Side-chain swaps in a minibinder for ketopantoate hydroxymethyltransferase

The starting design is an 84-residue minibinder that lays a long strand along a strand of its target, ketopantoate hydroxymethyltransferase from Paenibacillus, and rests a helix against a target helix. All structures and binding outcomes here are computer predictions, not measurements.

Target sequence: MIPTTYLSELASFTNNRIAKVVVNESYAISSFSIKQVTAGTVEMEYVIPYGSVTEVTLIELKSQDDAVISSNAVYVPITSDTIIKQTIGIKGV

Starting binder sequence: QYEVTTIPLQPNFKGSSLAALLLGKNAEEQIRVLRKKIKELENSEDPDTRAMVRLMRKSVEYLEENGGKDVIRVEQKLEIIRKQ

A model of the two together, with the target as the first chain:
């Protein structure tokens, strides 16, 4: 069984690699309300402001040097300031 | 009033991140890709790359120790909170 302390090390490395969120390949968010690791889980919270995009169709997590870490197609209309809570869980199975 | 919508995401990790190397693989495949990547990067002088190689080596050790039965799984979730 892979130790939970090691899984948390992997999560911390991943968290430190993530520098920003890029929405629709056009709008970048580098300020996170929450960006932390709890028990093998990277926890992130950020805001997509009203007026930044009319709808979100792609959410990317990127490094400072613009390497794509995670890329997800979604559909989220932005009708008000929208809080996104995003988690990445690293588990041993 | 707030609306909360949860979207389970496919673990769609890209590039040379550690999560991308592990995605969708059994333990033998994870060991193989990690070893290949270690060989590619082991001579780097970049501190972030060296830290990643150390984690890759530890991952191989743990995967081999478990007899190839356990895998490192990556999951992702999104919760959307907005005013209605």
């Amino acid at each position: 069984m892979i130790p939970t302390t090691y899984l948390s090390e992997l999560a911390s490395f991943t968290n430190n690699r993530i520098a920003k969120v890029v929405v629709n390949e056009s709008y970048a968010i580098s300020s996170f309300s929450i960006k932390q690791v709890t028990a093998g889980t990277v926890e992130m919270e950020y805001v997509i402001p009203y007026g930044s995009v009319t709808e979100v169709t792609l959410i990317e997590l990127k490094s400072q040097d613009d390497a794509v870490i995670s890329s997800n197609a979604v559909y989220v209309p932005i009708t008000s300031d929208t809080i996104i809570k995003q988690t990445i869980g690293i588990k041993g199975v | 009033q707030y609306e909360v919508t949860t979207i389970p995401l496919q673990p769609n990790f890209k590039g040379s991140s550690l999560a991308a190397l592990l995605l969708g693989k059994n333990a033998e495949e994870q060991i193989r890709v990690l070893r290949k990547k270690i060989k590619e990067l082991e001579n780097s002088e970049d501190p972030d790359t060296r830290a990643m190689v150390r984690l890759m080596r530890k991952s191989v050790e743990y995967l081999e120790e478990n007899g190839g039965k356990d895998v490192i799984r990556v999951e992702q979730k999104l919760e959307i909170i907005r005013k209605q």

The binder's second strand pairs with the target through backbone hydrogen bonds, from binder Val71 opposite target Val93 to binder Ile81 opposite target Ile83. Its third helix covers the target's N-terminus and the helical face bearing Tyr6, Glu9, Leu10 and Phe13. Its first helix also reaches target Leu10, and the preceding loop follows target Val68 to Asn72. Each candidate is built on, and compared with, the incumbent, meaning the best design so far.

The first candidate carries K77L, in the pairing strand, where binder Lys77 shares a backbone hydrogen bond with target Thr87. Predicted binding is greatly reduced. The variant cannot be placed reliably on the target, so its contacts are unknown. Leucine could make the same backbone bond, which suggests that the lysine's charge or polarity matters in a way the contacts do not reveal.

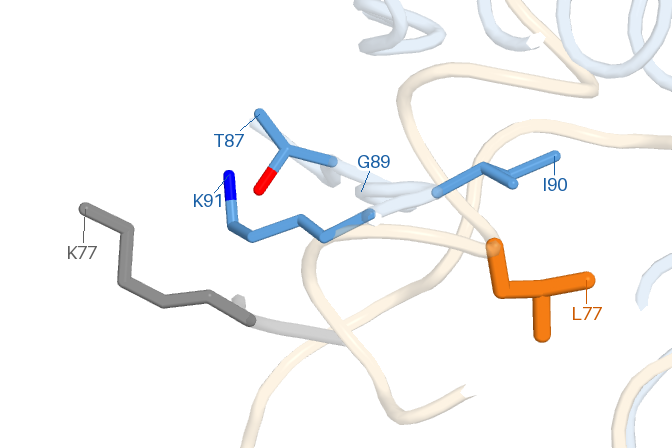
K77L laid onto the incumbent's pose near target Thr87, Gly89, Ile90 and Lys91, with the old side chain gray, the new one orange and target residues blue. Each close-up shows one of several predicted models, with close polar atoms joined by dashes; the text counts only contacts that most of the models share.

L78W enlarges the next residue in the strand, a leucine resting against target Ile84. The swap is predicted to diminish binding. The tryptophan lies against target Asn72 and Gln86 instead, hydrogen bonding to the latter. Binder Asn12 loses its hold on target Ser71, while binder Ser17 picks up target Ile69. The large ring may displace the binder's loop, at a cost the new contacts do not repay.

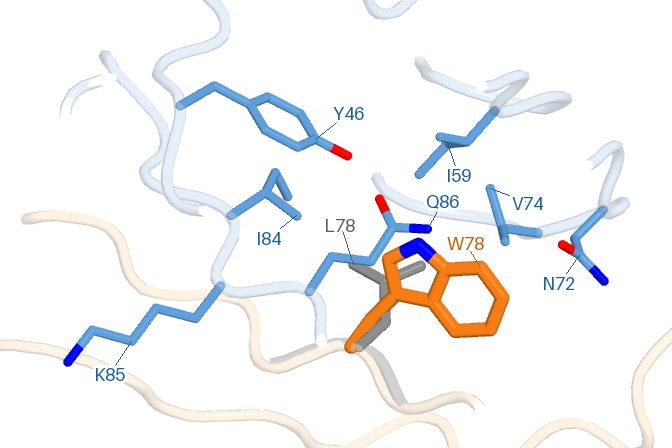
L78W among target residues including Asn72, Ile84 and Gln86.

K77R puts arginine in place of the lysine whose backbone pairs with target Thr87. Predicted binding is essentially unchanged. The backbone bond persists, although binder Glu75 no longer leans on target Lys91. One long, positively charged side chain appears to serve as well as another here, and the incumbent keeps its lysine.

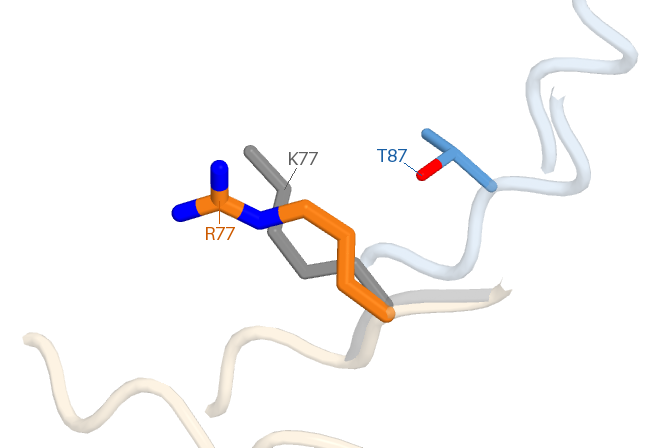
K77R opposite target Thr87.

Farther along the strand, I81V shortens a residue that pairs with the backbone of target Ile83 and touches both Ile83 and Lys85. Affinity is expected to stay about the same. Valine keeps the bond and the Ile83 contact but falls short of Lys85, and binder Leu18 parts from target Leu10. A branched, strand-favoring side chain is probably enough here. The swap is not carried forward.

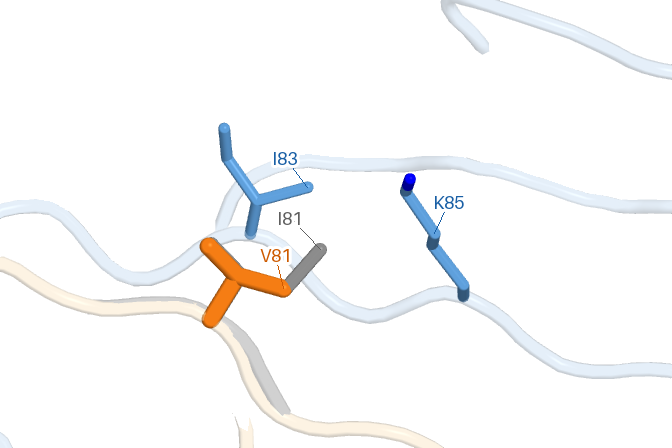
I81V beside target Ile83 and Lys85.

In the third helix, K58H replaces a lysine that lies against target Tyr6 and forms a salt bridge with target Glu9. This is expected to reduce affinity. Histidine still meets Tyr6, but the salt bridge is gone, as is a distant hydrogen bond from binder Lys83 to target Ser80. Being shorter and mostly neutral, histidine is likely a poorer partner for the glutamate.

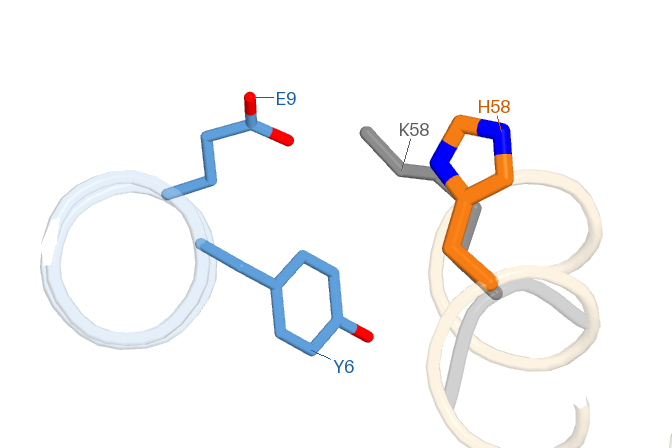
K58H with target Tyr6 and Glu9.

The next candidate combines L55Q, Q76F and L78F. Binder Leu55, in the third helix, touches target Leu10 and Phe13. In the strand, Gln76 hydrogen bonds to target Ser70 and Gln86 and touches Ile88, while Leu78 meets target Ile84. Predicted binding is sharply reduced. Gln55 gains a hydrogen bond to target Glu9 but leaves Phe13, Phe76 sits against target Ser70 and Ile88 without hydrogen bonds, and Phe78 shifts to target Ile59, Asn72 and Gln86. Binder Lys14 also loses its backbone bond to target Ile69. Lost polar bonds and crowding by the rings are plausible causes, but no single swap can be blamed.

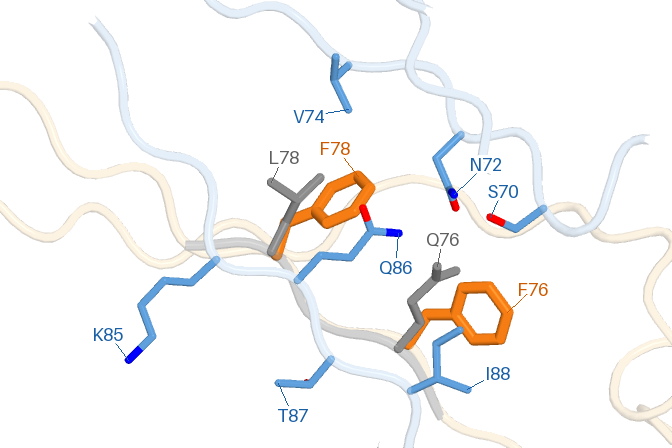
Q76F and L78F near target Ser70, Asn72, Gln86 and Ile88.

N66H alters the end of the third helix, where the asparagine touches target Met1 and hydrogen bonds to its backbone. The candidate is predicted to bind less well. Histidine makes the same contacts, so they do not explain the decline.

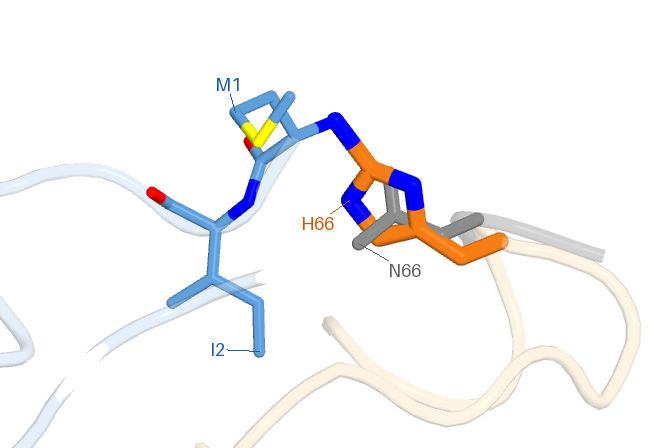
N66H next to target Met1 and Ile2.

One helical turn earlier, Y62W replaces a tyrosine lying against target Pro3 and Tyr6. Predicted binding is reduced. Tryptophan touches the same residues and reaches nothing new. The bigger ring may fit less comfortably, though the contacts give no clear reason.

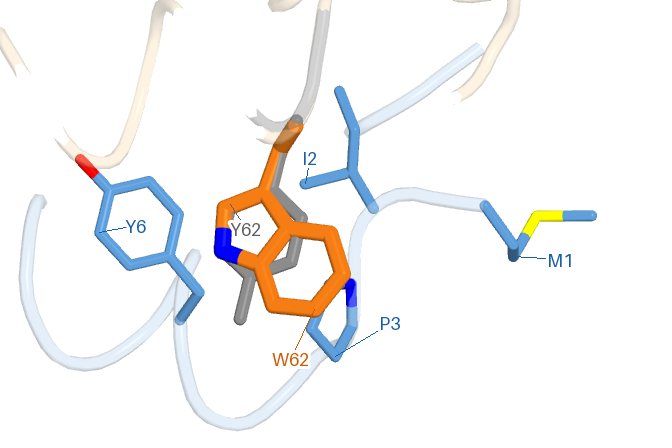
Y62W with target Met1, Ile2, Pro3 and Tyr6.

A51M lengthens a third-helix alanine that only grazes target Phe13. The swap leaves predicted binding about where it was. Methionine does settle against the ring, but that extra contact apparently adds little, and the starting design remains the incumbent.

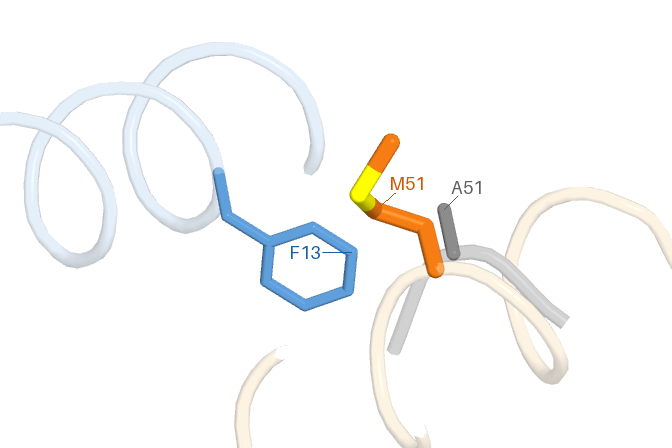
A51M beside target Phe13.

In the first helix, A19L replaces an alanine that has no consistent contact with the target. This swap is predicted to boost binding greatly. Leucine reaches Thr14 on the target's helix and Ile90 on its strand. Binder Leu18 gains target Phe13 and binder Leu78 gains target Gln86, although the loop sits less closely on target Ser71 and binder Leu55 leaves target Leu10. The likely explanation is that leucine fills a largely nonpolar gap that alanine leaves open. This candidate becomes the incumbent.

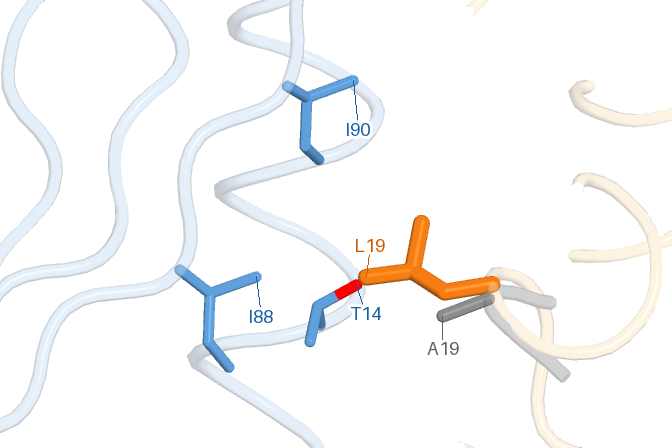
A19L with target Thr14, Ile88 and Ile90.

With Leu19 in place, a candidate adds N12T, D70S and E75Y. Binder Asn12 hydrogen bonds to target Ser71. Asp70, in the loop before the pairing strand, bonds to the backbone of target Met1 and touches Ile2. Glu75 pairs with target Gly89 and, in this incumbent, forms a salt bridge with target Lys91. Together the swaps are expected to reduce affinity. Thr12 stays bonded to Ser71, but Ser70 of the binder keeps only the Ile2 contact, and Tyr75 lies over Gly89 without the salt bridge. Removing the acidic side chains may be the cost, though the effects cannot be separated.

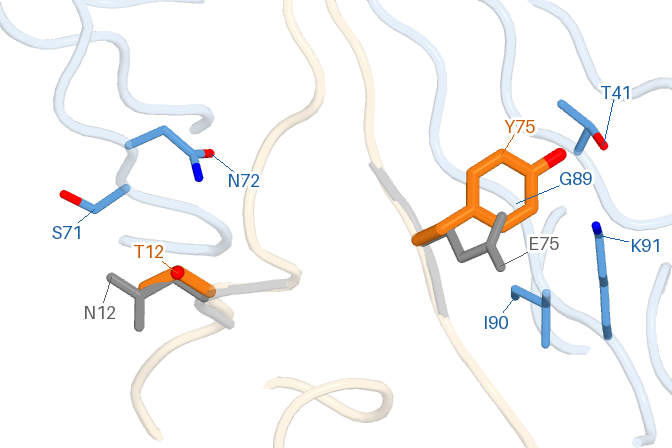
E75Y and N12T with target residues including Ser71, Gly89 and Lys91.

Another candidate brings together L55Y, K77H and R82N. Binder Leu55 touches target Phe13 and bonds through its backbone to target Tyr6, Lys77 pairs with target Thr87, and Arg82 only brushes the target around Val76 to Thr82. Predicted binding is reduced. Tyr55 spreads across target Tyr6, Glu9, Leu10 and Phe13, His77 keeps the backbone pairing, and Asn82 meets target Thr82. Binder Leu18, however, loses target Phe13. The tyrosine might disturb packing around that ring, but any of the swaps could contribute. Touching more of the target does not guarantee a better prediction.

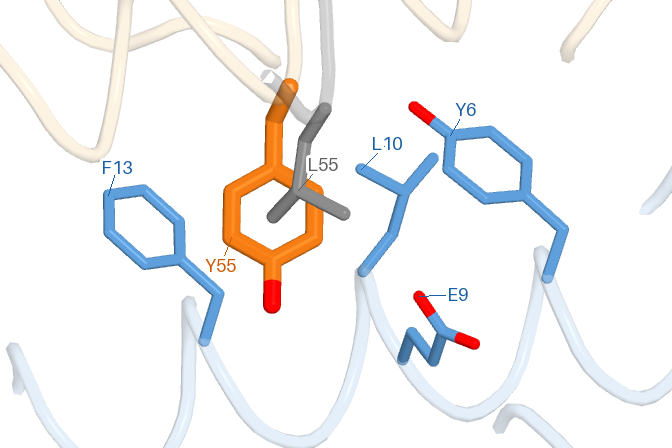
L55Y against target Tyr6, Glu9, Leu10 and Phe13.

L9A, Q10Y and V71S are tried as a group. In the binder's loop, Leu9 rests on target Asn72 and Gln10 skims it, while in the strand Val71 pairs with target Val93. The combination is predicted to diminish binding. Ala9 and Tyr10 scarcely reach Asn72, and the new serine keeps the backbone bond. Among other shifts, binder Ile7 gains target Val74 and binder Leu18 loses target Phe13. Thinner loop packing or serine's weaker preference for strands could be responsible.

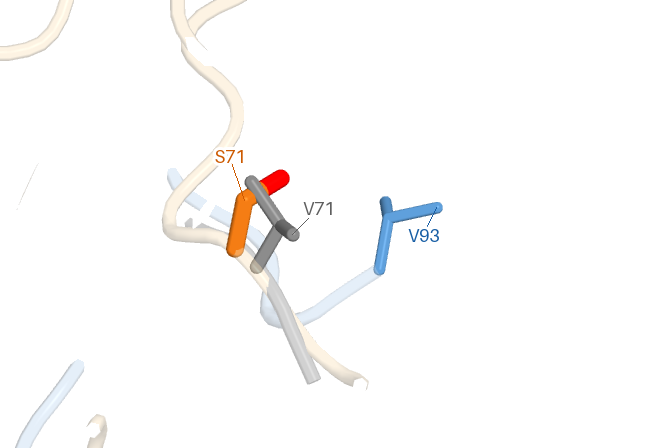
V71S opposite target Val93.

The next set is L9H, D70E and K77L, at binder positions that contact target Asn72, Met1 and Ile2, and Thr87, respectively. Expected affinity falls steeply. No dependable bound arrangement emerges, so there are no new contacts to interpret. K77L is the leading suspect because it behaves the same way alone in the starting design, and the result says little about the other swaps.

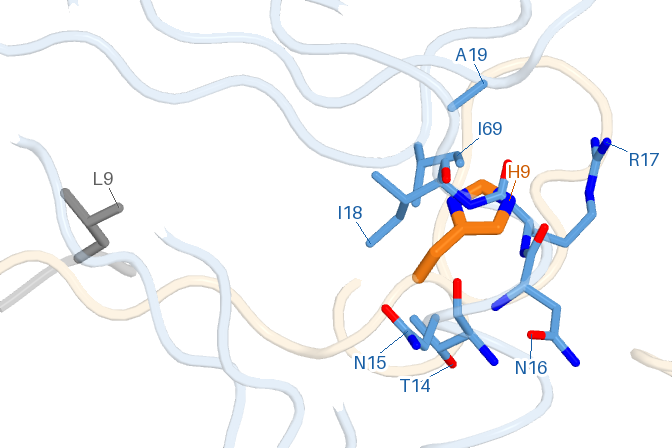
L9H laid onto the incumbent's pose, with target Thr14 through Ala19 and Ile69.

A51E, S59G and D70E change the third helix and the loop after it. Binder Ala51 lightly touches target Phe13, Ser59 sits against target Tyr6 and hydrogen bonds to it, and Asp70 holds target Met1 and Ile2. Predicted binding is improved. Glu70 bonds to the backbone of target Ile2 and touches Met1, Ile2, Gly92 and Val93, spanning both ends of the target chain. Gly59 keeps only a backbone bond to Tyr6. Glu51 rests on Phe13, close to the like charge of target Glu9, but Glu9 gains a salt bridge with binder Arg54 and contact with binder Leu55. The longer reach of Glu70 and the new salt bridge may outweigh that repulsion, although no swap can be credited alone. All three pass into the new incumbent.

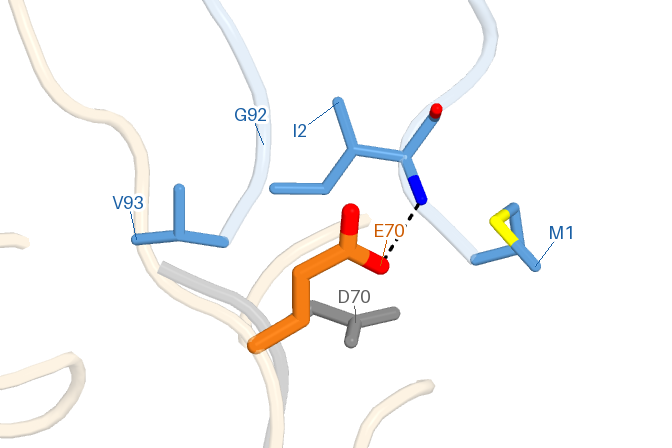
D70E with target Met1, Ile2, Gly92 and Val93.

On this background, K77R again replaces the lysine paired with target Thr87. There is no appreciable change in predicted binding. Arginine preserves the backbone bond and adds no contact, consistent with the two basic residues being interchangeable here. Lysine stays.

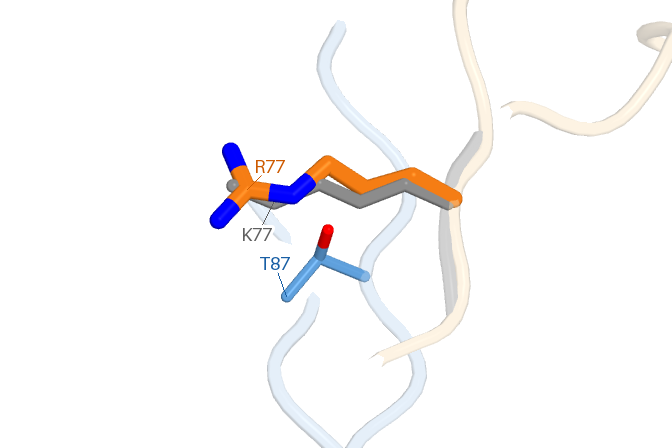
K77R beside target Thr87.

The best design of the series carries A19L, A51E, S59G and D70E. It is predicted to bind far better than the starting design, and its interface is modelled with confidence.

Final binder sequence: QYEVTTIPLQPNFKGSSLLALLLGKNAEEQIRVLRKKIKELENSEDPDTREMVRLMRKGVEYLEENGGKEVIRVEQKLEIIRKQ

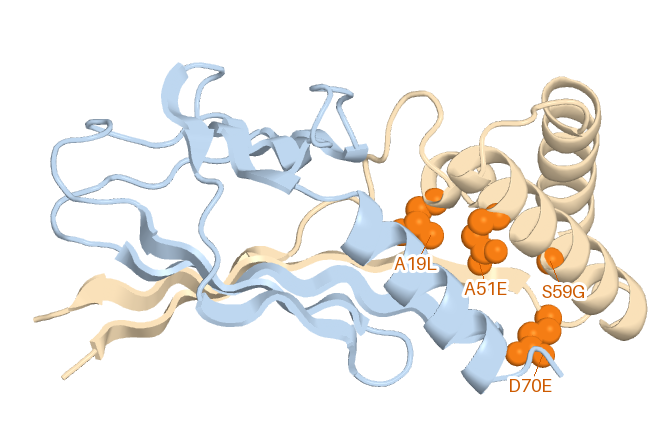
The whole final complex, with the target pale blue, the binder pale orange and the side chains that differ from the start as orange spheres.

For this target, the predictions favor a binder that keeps its strand paired with target Ile83 to Val93 while its helices cover the face from Tyr6 to Thr14. The clearest gain comes from a leucine-sized nonpolar side chain at binder position 19, reaching target Thr14 and Ile90. In the third helix they favor Lys58 for a salt bridge to target Glu9, Tyr62 against target Pro3 and Tyr6, and Asn66 at target Met1. Binder Glu51, Gly59 and Glu70 are favored as a set.

Along the binder's strand, the predictions favor lysine or arginine at 77, leucine at 78, and isoleucine or valine at 81. Support for keeping binder Leu9, Leu55, Val71, Glu75 and Gln76 is less direct, since it comes from combined swaps. Above all, the predictions argue against leucine at 77. They also disfavor histidine at 58 or 66 and tryptophan at 62 or 78, which suggests that added bulk is best reserved for places where there is a gap to fill.